The starting design was a nanobody that sat against a helix-turn-helix transcriptional regulator from Lactobacillales, holding it mainly through CDR3 and CDR1. All the structures and binding effects described here came from computational prediction, and none was measured in a laboratory.

Target sequence: MNKYRVAELRKKRGWTQEVLAEKANITVRTIQRIENGTDVSLDTLASISNALLVPVSELFERIDEEAKEVEIMDMSKTAYSTEI

Starting nanobody: QVQLVESGGGLVQPGGRLRLSCAASGFTSSIRARQWYRQSPGTERELVAAINIDTGFADYGDSVKGRFTISRDNAKTTVYLEMNSLKPEDTATYYCSAVLLFNRYWGRGTQVTVSS

Co-folded model of the target and the binder:
Amino acid sequence: MNKYRVAELRKKRGWTQEVLAEKANITVRTIQRIENGTDVSLDTLASISNALLVPVSELFERIDEEAKEVEIMDMSKTAYSTEI
Amino acid sequence: QVQLVESGGGLVQPGGRLRLSCAASGFTSSIRARQWYRQSPGTERELVAAINIDTGFADYGDSVKGRFTISRDNAKTTVYLEMNSLKPEDTATYYCSAVLLFNRYWGRGTQVTVSS
């Protein structure tokens, strides 16, 4: 299971990776890396979230909480800035 | 203090129209998107309409496309949902939402009832 929901959200809108890349103003290669689970910068997540009209927090896959909850919370502390 | 306040709900006959408003106040960070969702008892909240604040791009749920229009007043941070050709299945509590970088905020909702 990929830690990002980017492929799911993109496919619900009927978008190719190329279309999402254009809307987010990032490269197709970056979209491909994200959908393969590669970590990316907050700026990249912000651009994708803006294109998809969801907050960055909703780009993360919901994982079985007991097995992965600590990892997700640690990532949230790093990724969140001032909105919390 | 952040607030989203919906208004304009009510009872209307099938085929009627309503205009919902959502006023935003107290936000210190940029709002990136404004959205309308709806929920009937026993169902999941569903997206009705969304507008990207930067681009003005609007998107709609399949069941309302062509009947509902989302718009905004940039000067006053209010968004609207124009609802035309209302059907009994449009009966729901309508919530506005503001999407920021990390978080989403919700209003408390306004009831729309479409019945004879």

Residues are numbered sequentially along each chain, not by an antibody scheme. In CDR3, Val99 rested on target Val54 and Pro55, while Leu101 lay against target Ala46 and Val56 and paired its backbone with the latter. Phe102 touched target Leu42 and Val56, and its backbone hydrogen-bonded to target Ser57. Nanobody Arg104 leaned on target Pro55 and formed a salt bridge with Glu58. In CDR1, Arg32 hydrogen-bonded to the target's Ser49 and Ala46 backbone and rested on Asn50, while Ala33 touched target Leu53 and Gln35 bonded to that leucine's backbone.

The first design combined p.Asp54Trp with p.Phe102Arg and was a far poorer predicted binder than the start. Nanobody Asp54 had no stable contact, whereas Phe102 had covered target Leu42 and Val56. A charged arginine may have suited that greasy patch badly, but the model could not place the variant reliably. The start remained the template, the best design so far and the base for further mutations.

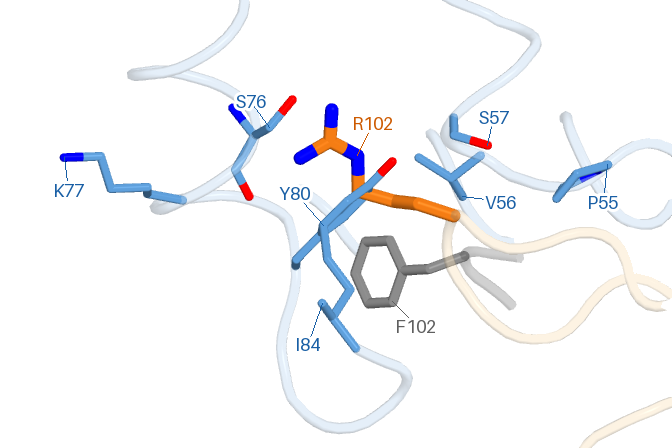
Mutation p.Phe102Arg overlaid on the template's pose, with the old side chain gray, the new one orange, and target residues including Val56 and Ser57 blue. Dashes in these pictures mark polar contacts in a single prediction; the text goes by what most predictions agree on, which may be fewer bonds.

With p.Ser29Tyr and p.Ala50Val, the nanobody ranked worse than the template. Its Ser29 had made no lasting contact, and its Ala50 had only grazed target Leu53. Both replacements added bulk, but no dependable pose emerged, and such sparse contacts did not explain the loss.

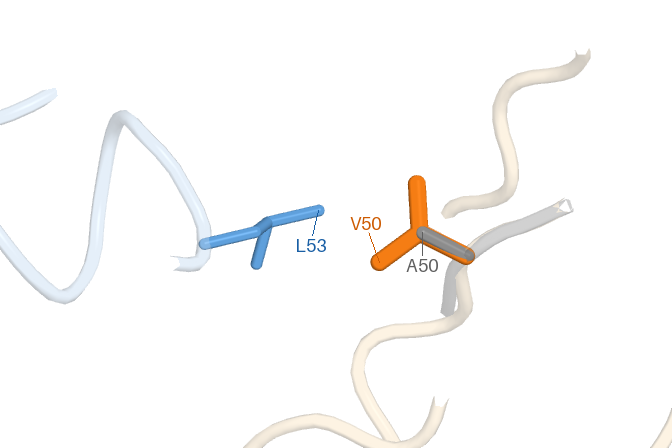
Mutation p.Ala50Val overlaid on the template's pose beside target Leu53.

Next came p.Val99Phe, p.Phe102Leu and p.Asn103His, which together ranked far worse. Nanobody Val99 had fitted against target Val54 and Pro55, where a rigid ring may have been hard to accommodate. The design also gave up the phenylalanine on target Leu42 and an asparagine that brushed Pro55. Its placement was uncertain, and no single mutation could be blamed.

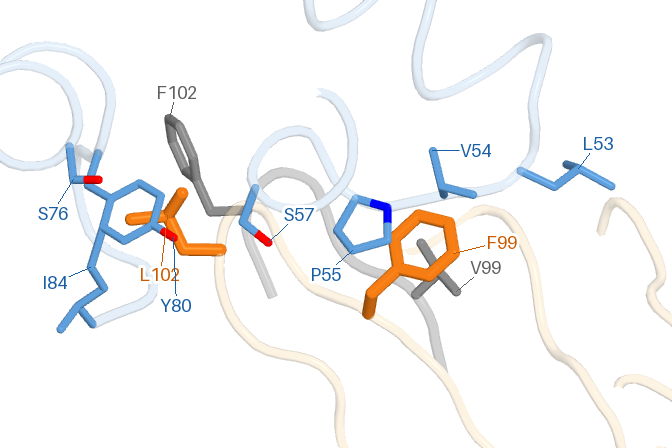
Mutations p.Phe102Leu and p.Val99Phe on the template's pose, with target Val54, Pro55 and Ser57.

Combining p.Ala33Arg, p.Ala50Val and p.Asn103Ser gave a far poorer predicted binder. Both alanines had sat next to target Leu53, and the asparagine had lightly touched Pro55. Crowding around the leucine, especially by a long, charged arginine, was plausible, though there was no trustworthy pose to confirm it.

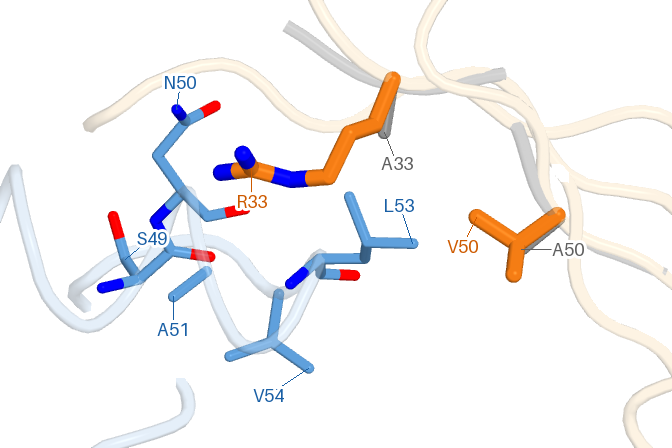
Mutations p.Ala33Arg and p.Ala50Val on the template's pose, with target Asn50, Leu53 and Val54.

The design carrying p.Asn52Gln, p.Phe102Ile and p.Asn103Tyr ranked better and became the template. The longer Gln52 settled against target Leu53, which the asparagine had only skimmed. Ile102 exchanged the phenylalanine's packing partners, target Leu42 and Val56, for Ile72, Tyr80 and Glu83, and paired its backbone with target Ser57. Tyr103 lay against that serine, and the backbones of nanobody residues 101 to 103 all hydrogen-bonded to target Glu83. Engaging the target's C-terminal region probably helped, although the mutations were not tested separately.

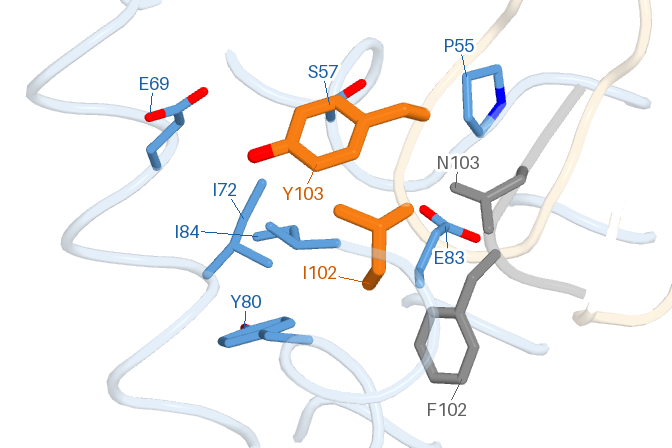
Mutations p.Phe102Ile and p.Asn103Tyr with target Ser57, Ile72, Tyr80 and Glu83.

On this template, p.Ala33Phe, p.Val99Ile and p.Tyr103Lys produced a far poorer predicted binder. The first two enlarged side chains facing the target's Leu53 to Pro55 loop, and the third replaced the ring on target Ser57 with a flexible, charged chain. Either crowding or lost packing could have been responsible, since the binding mode was unresolved.

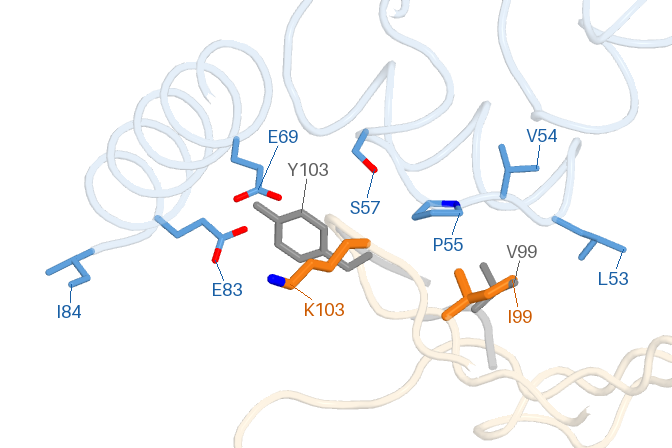
Mutations p.Tyr103Lys and p.Val99Ile with target Val54, Pro55 and Ser57.

The pair p.Tyr103Trp and p.Arg104Leu ranked worse. Trp103 still lay on target Ser57 and reached Glu69, but its backbone no longer bonded to Glu83. Leu104 kept the contact with target Pro55 but, being uncharged, could not preserve the salt bridge to Glu58. Nanobody Ile102 also lost target Tyr80. The larger ring apparently did not repay these losses.

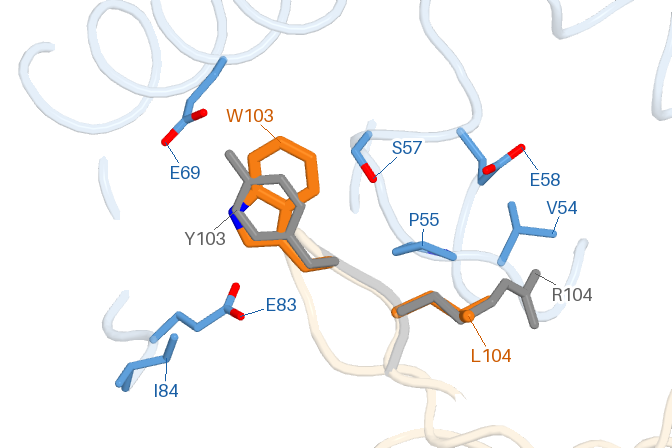
Mutations p.Tyr103Trp and p.Arg104Leu with target Pro55, Ser57, Glu58 and Glu69.

Introducing p.Val99Met and p.Tyr105Arg gave a better predicted binder, and both mutations were carried forward. Met99 kept target Val54 and Pro55 and added Leu53, perhaps because a long, flexible hydrophobic chain could follow the loop's contour. Arg105 hydrogen-bonded to the backbone of target Glu83, a residue the tyrosine had hardly reached. Elsewhere, nanobody Gln1 bonded to the backbone of target Ile84, and nanobody Ile102 gained target Ala79. In CDR1, Arg32 traded its earlier contacts for a hydrogen bond to target Asn50. Either mutation, or both, could have driven the gain.

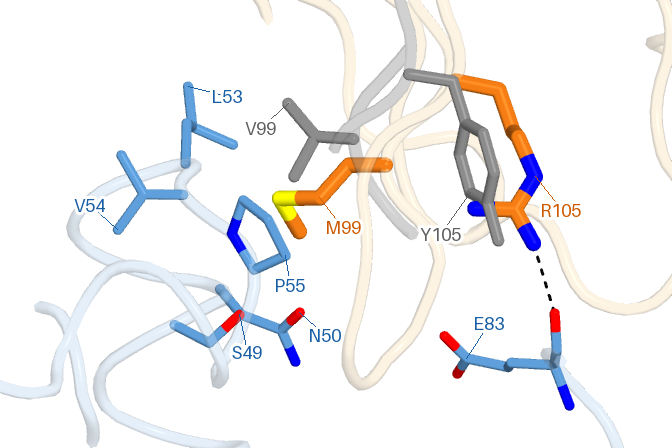
Mutations p.Val99Met and p.Tyr105Arg with target Leu53, Val54, Pro55 and Glu83.

A design with p.Ala33Arg and p.Leu100Pro ranked far worse than this new template and had no convincing pose. Nanobody Ala33 had been just within reach of target Leu53, and Leu100 had rested on target Glu83. Arginine may again have been too large, while proline, which restricts the backbone, may have bent CDR3 out of shape.

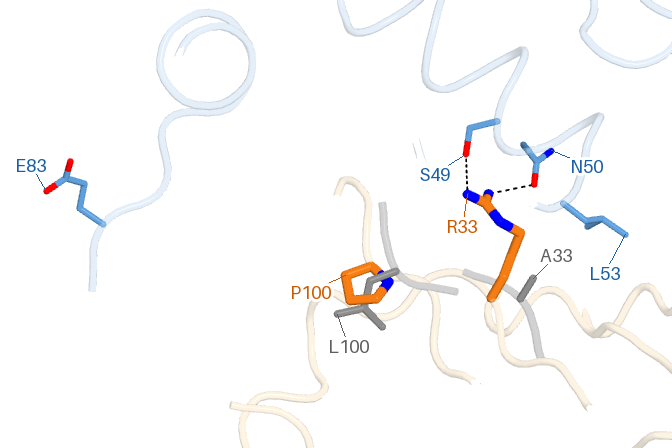
Mutations p.Ala33Arg and p.Leu100Pro with target Asn50, Leu53 and Glu83.

Pairing p.Leu100Pro with p.Tyr103Asp made a far poorer predicted binder. Nanobody Tyr103 had lain against target Ser57 and Tyr80. Aspartate removed that ring and would have brought a negative charge near target Glu69 and Glu83. Repulsion was only a possibility, given the accompanying proline and the lack of a reliable complex.

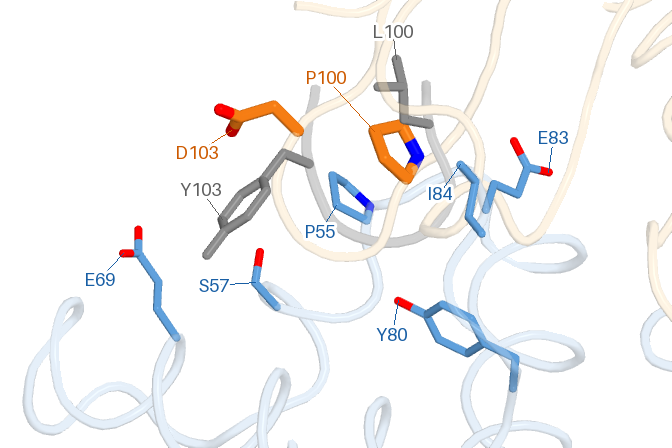
Mutations p.Tyr103Asp and p.Leu100Pro with target Ser57, Glu69, Tyr80 and Glu83.

Together, p.Gln52Tyr, p.Leu100Tyr and p.Leu101Asn ranked far worse. Nanobody Gln52 had bonded to the backbone of target Asn50 and touched Leu53, while the two leucines had rested on target Glu83 and Ala46. The model found no clear placement. Polar asparagine was probably a poor substitute against the alanine, and either new ring may have struggled to fit.

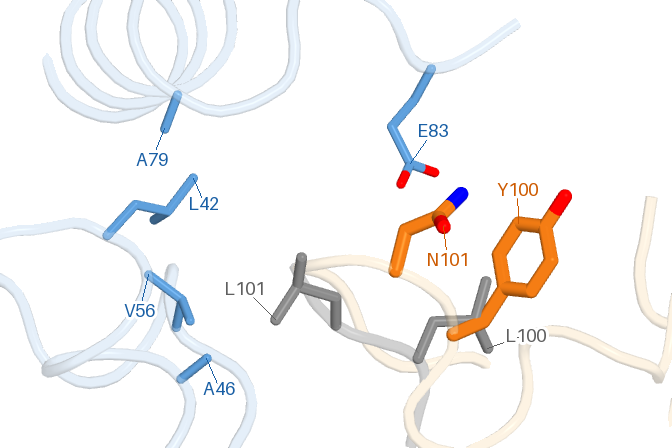
Mutations p.Leu101Asn and p.Leu100Tyr with target Ala46, Val56 and Glu83.

The combination of p.Leu100Ser, p.Leu101His and p.Arg105Tyr was a far poorer predicted binder, with no settled pose. It removed the arginine that bonded to target Glu83, but earlier templates had docked with tyrosine there. That cast more suspicion on the polar replacements for the leucines, which had supplied nonpolar surface against target Glu83 and Ala46.

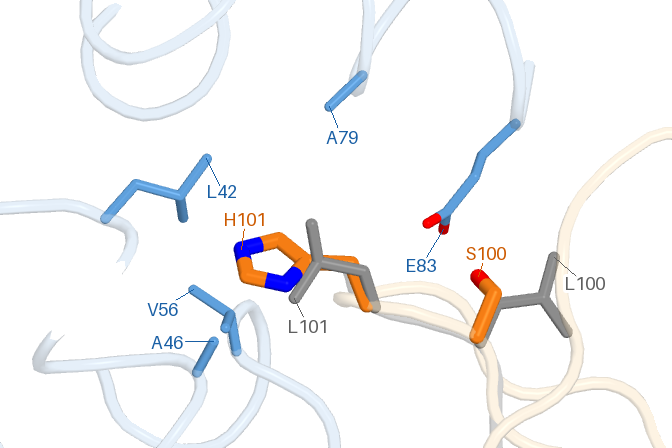
Mutations p.Leu101His and p.Leu100Ser on the template's pose, with target Ala46, Val56 and Glu83.

With p.Gln35Asn and p.Tyr103Arg, the design ranked far worse. Asn35, one methylene shorter than glutamine, lost the hydrogen bond to the backbone of target Leu53, presumably for lack of reach. Arg103 formed a salt bridge with target Glu69 but gave up the contacts with Ser57, Tyr80 and Glu83. The new charge pair seemed a poor trade for the combined losses.

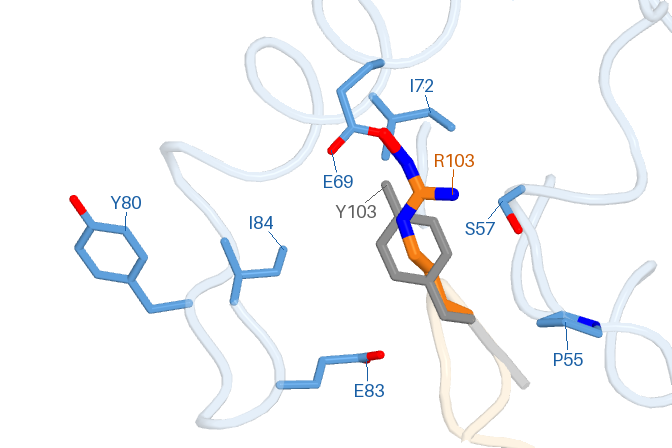
Mutation p.Tyr103Arg with target Ser57, Glu69, Tyr80 and Glu83.

Another design brought together p.Arg32Asn, p.Ile102His and p.Tyr103Phe, and it was a far poorer predicted binder. Nanobody Arg32 had bonded to target Asn50, and Ile102 had nestled among target Ile72, Ala79, Tyr80 and Glu83. Histidine in that largely hydrophobic site looked more disruptive than removing the tyrosine's hydroxyl, but an uncertain pose left the cause open.

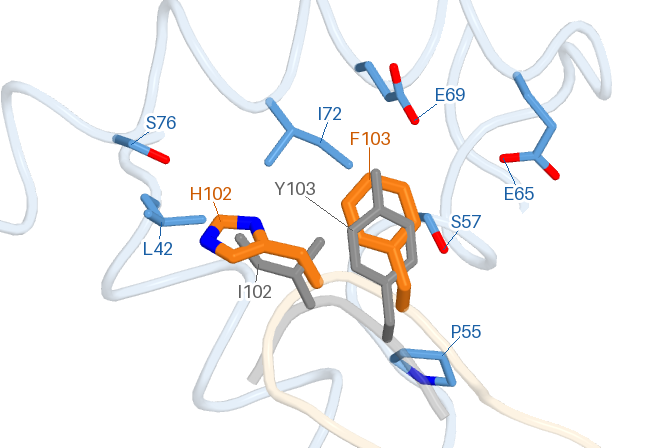
Mutations p.Ile102His and p.Tyr103Phe with target Ser57, Glu69 and Ile72.

The mutations p.Met99Val and p.Tyr103Pro ranked far worse, and the nanobody could not be placed with confidence. Valine had served in earlier templates, though without methionine's reach to target Leu53, so proline was the likelier problem. It removed the ring lying on target Ser57 and Tyr80, and it had no backbone NH to offer Glu83.

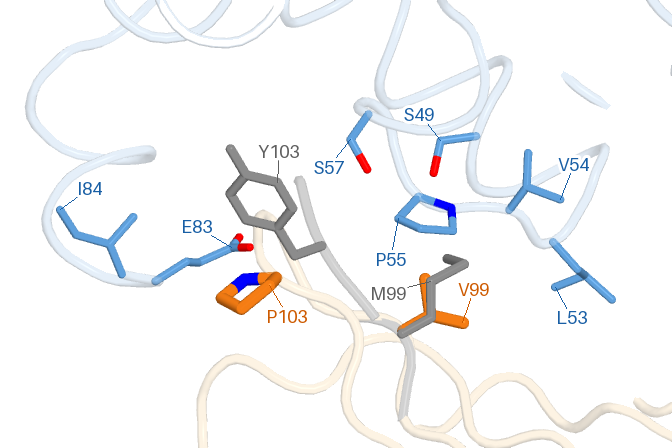
Mutations p.Met99Val and p.Tyr103Pro on the template's pose, with target Leu53, Pro55, Ser57 and Glu83.

Applying p.Asp59Val, p.Leu101Val and p.Ile102Val yielded a far poorer predicted binder. Val59 merely brushed target Leu53, where aspartate had made no stable contact. Backbone pairing with target Val56 and Ser57 survived, but Val101 moved from target Ala46 to Tyr80. Val102 kept target Ile72 and gained Ile84 while losing Ala79 and Tyr80. Nanobody residues 100 to 102 all let go of target Glu83, and the hydrogen bonds from nanobody Gln1 and Arg32 disappeared. The shorter side chains may have reseated the loop, suggesting that hydrophobicity alone was not enough.

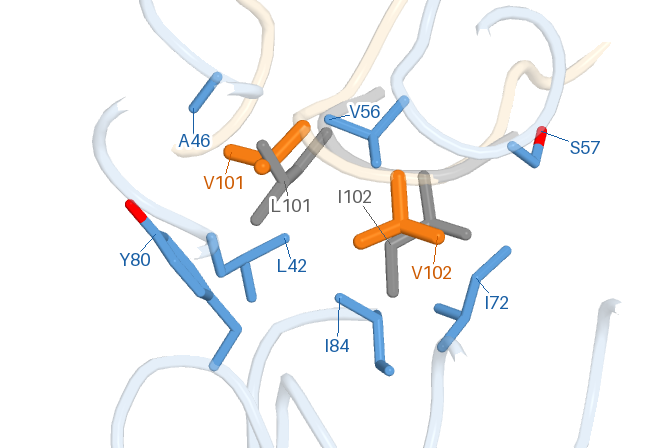
Mutations p.Ile102Val and p.Leu101Val with target Val56, Ser57, Ile72 and Tyr80.

The best design overall carried p.Asn52Gln, p.Val99Met, p.Phe102Ile, p.Asn103Tyr and p.Tyr105Arg. It was a far better predicted binder than the start, with an interface modelled at moderate confidence.

Final nanobody: QVQLVESGGGLVQPGGRLRLSCAASGFTSSIRARQWYRQSPGTERELVAAIQIDTGFADYGDSVKGRFTISRDNAKTTVYLEMNSLKPEDTATYYCSAMLLIYRRWGRGTQVTVSS

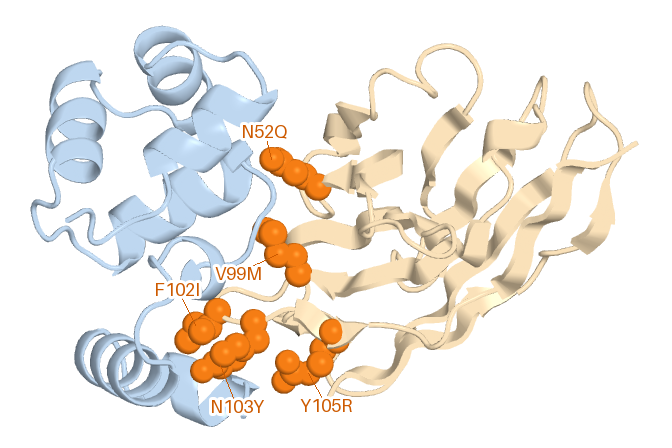
The whole final complex, with the target pale blue, the nanobody pale orange, and side chains that differ from the start as orange spheres.

The predictions favored a CDR3 whose backbone paired with target Val56 and Ser57 and hydrogen-bonded to Glu83. Its preferred side chains were a flexible hydrophobe at 99 along the target's Leu53 to Pro55 loop, leucines at 100 and 101, isoleucine at 102 against target Ile72, Ala79 and Tyr80, and tyrosine at 103 over target Ser57. Around that core, they favored long polar side chains: nanobody Arg104 for target Glu58, Arg105 for the target's Glu83 backbone, and Arg32, Gln35 and Gln52 for target Asn50 and Leu53.

The predictions disfavored designs with proline within CDR3, polar or shortened residues at nanobody positions 100 to 102, a charge at 103, bulk at 33, or a shorter side chain at 35. Because every mutation arrived with others, these were patterns across designs, and no single substitution's effect was isolated.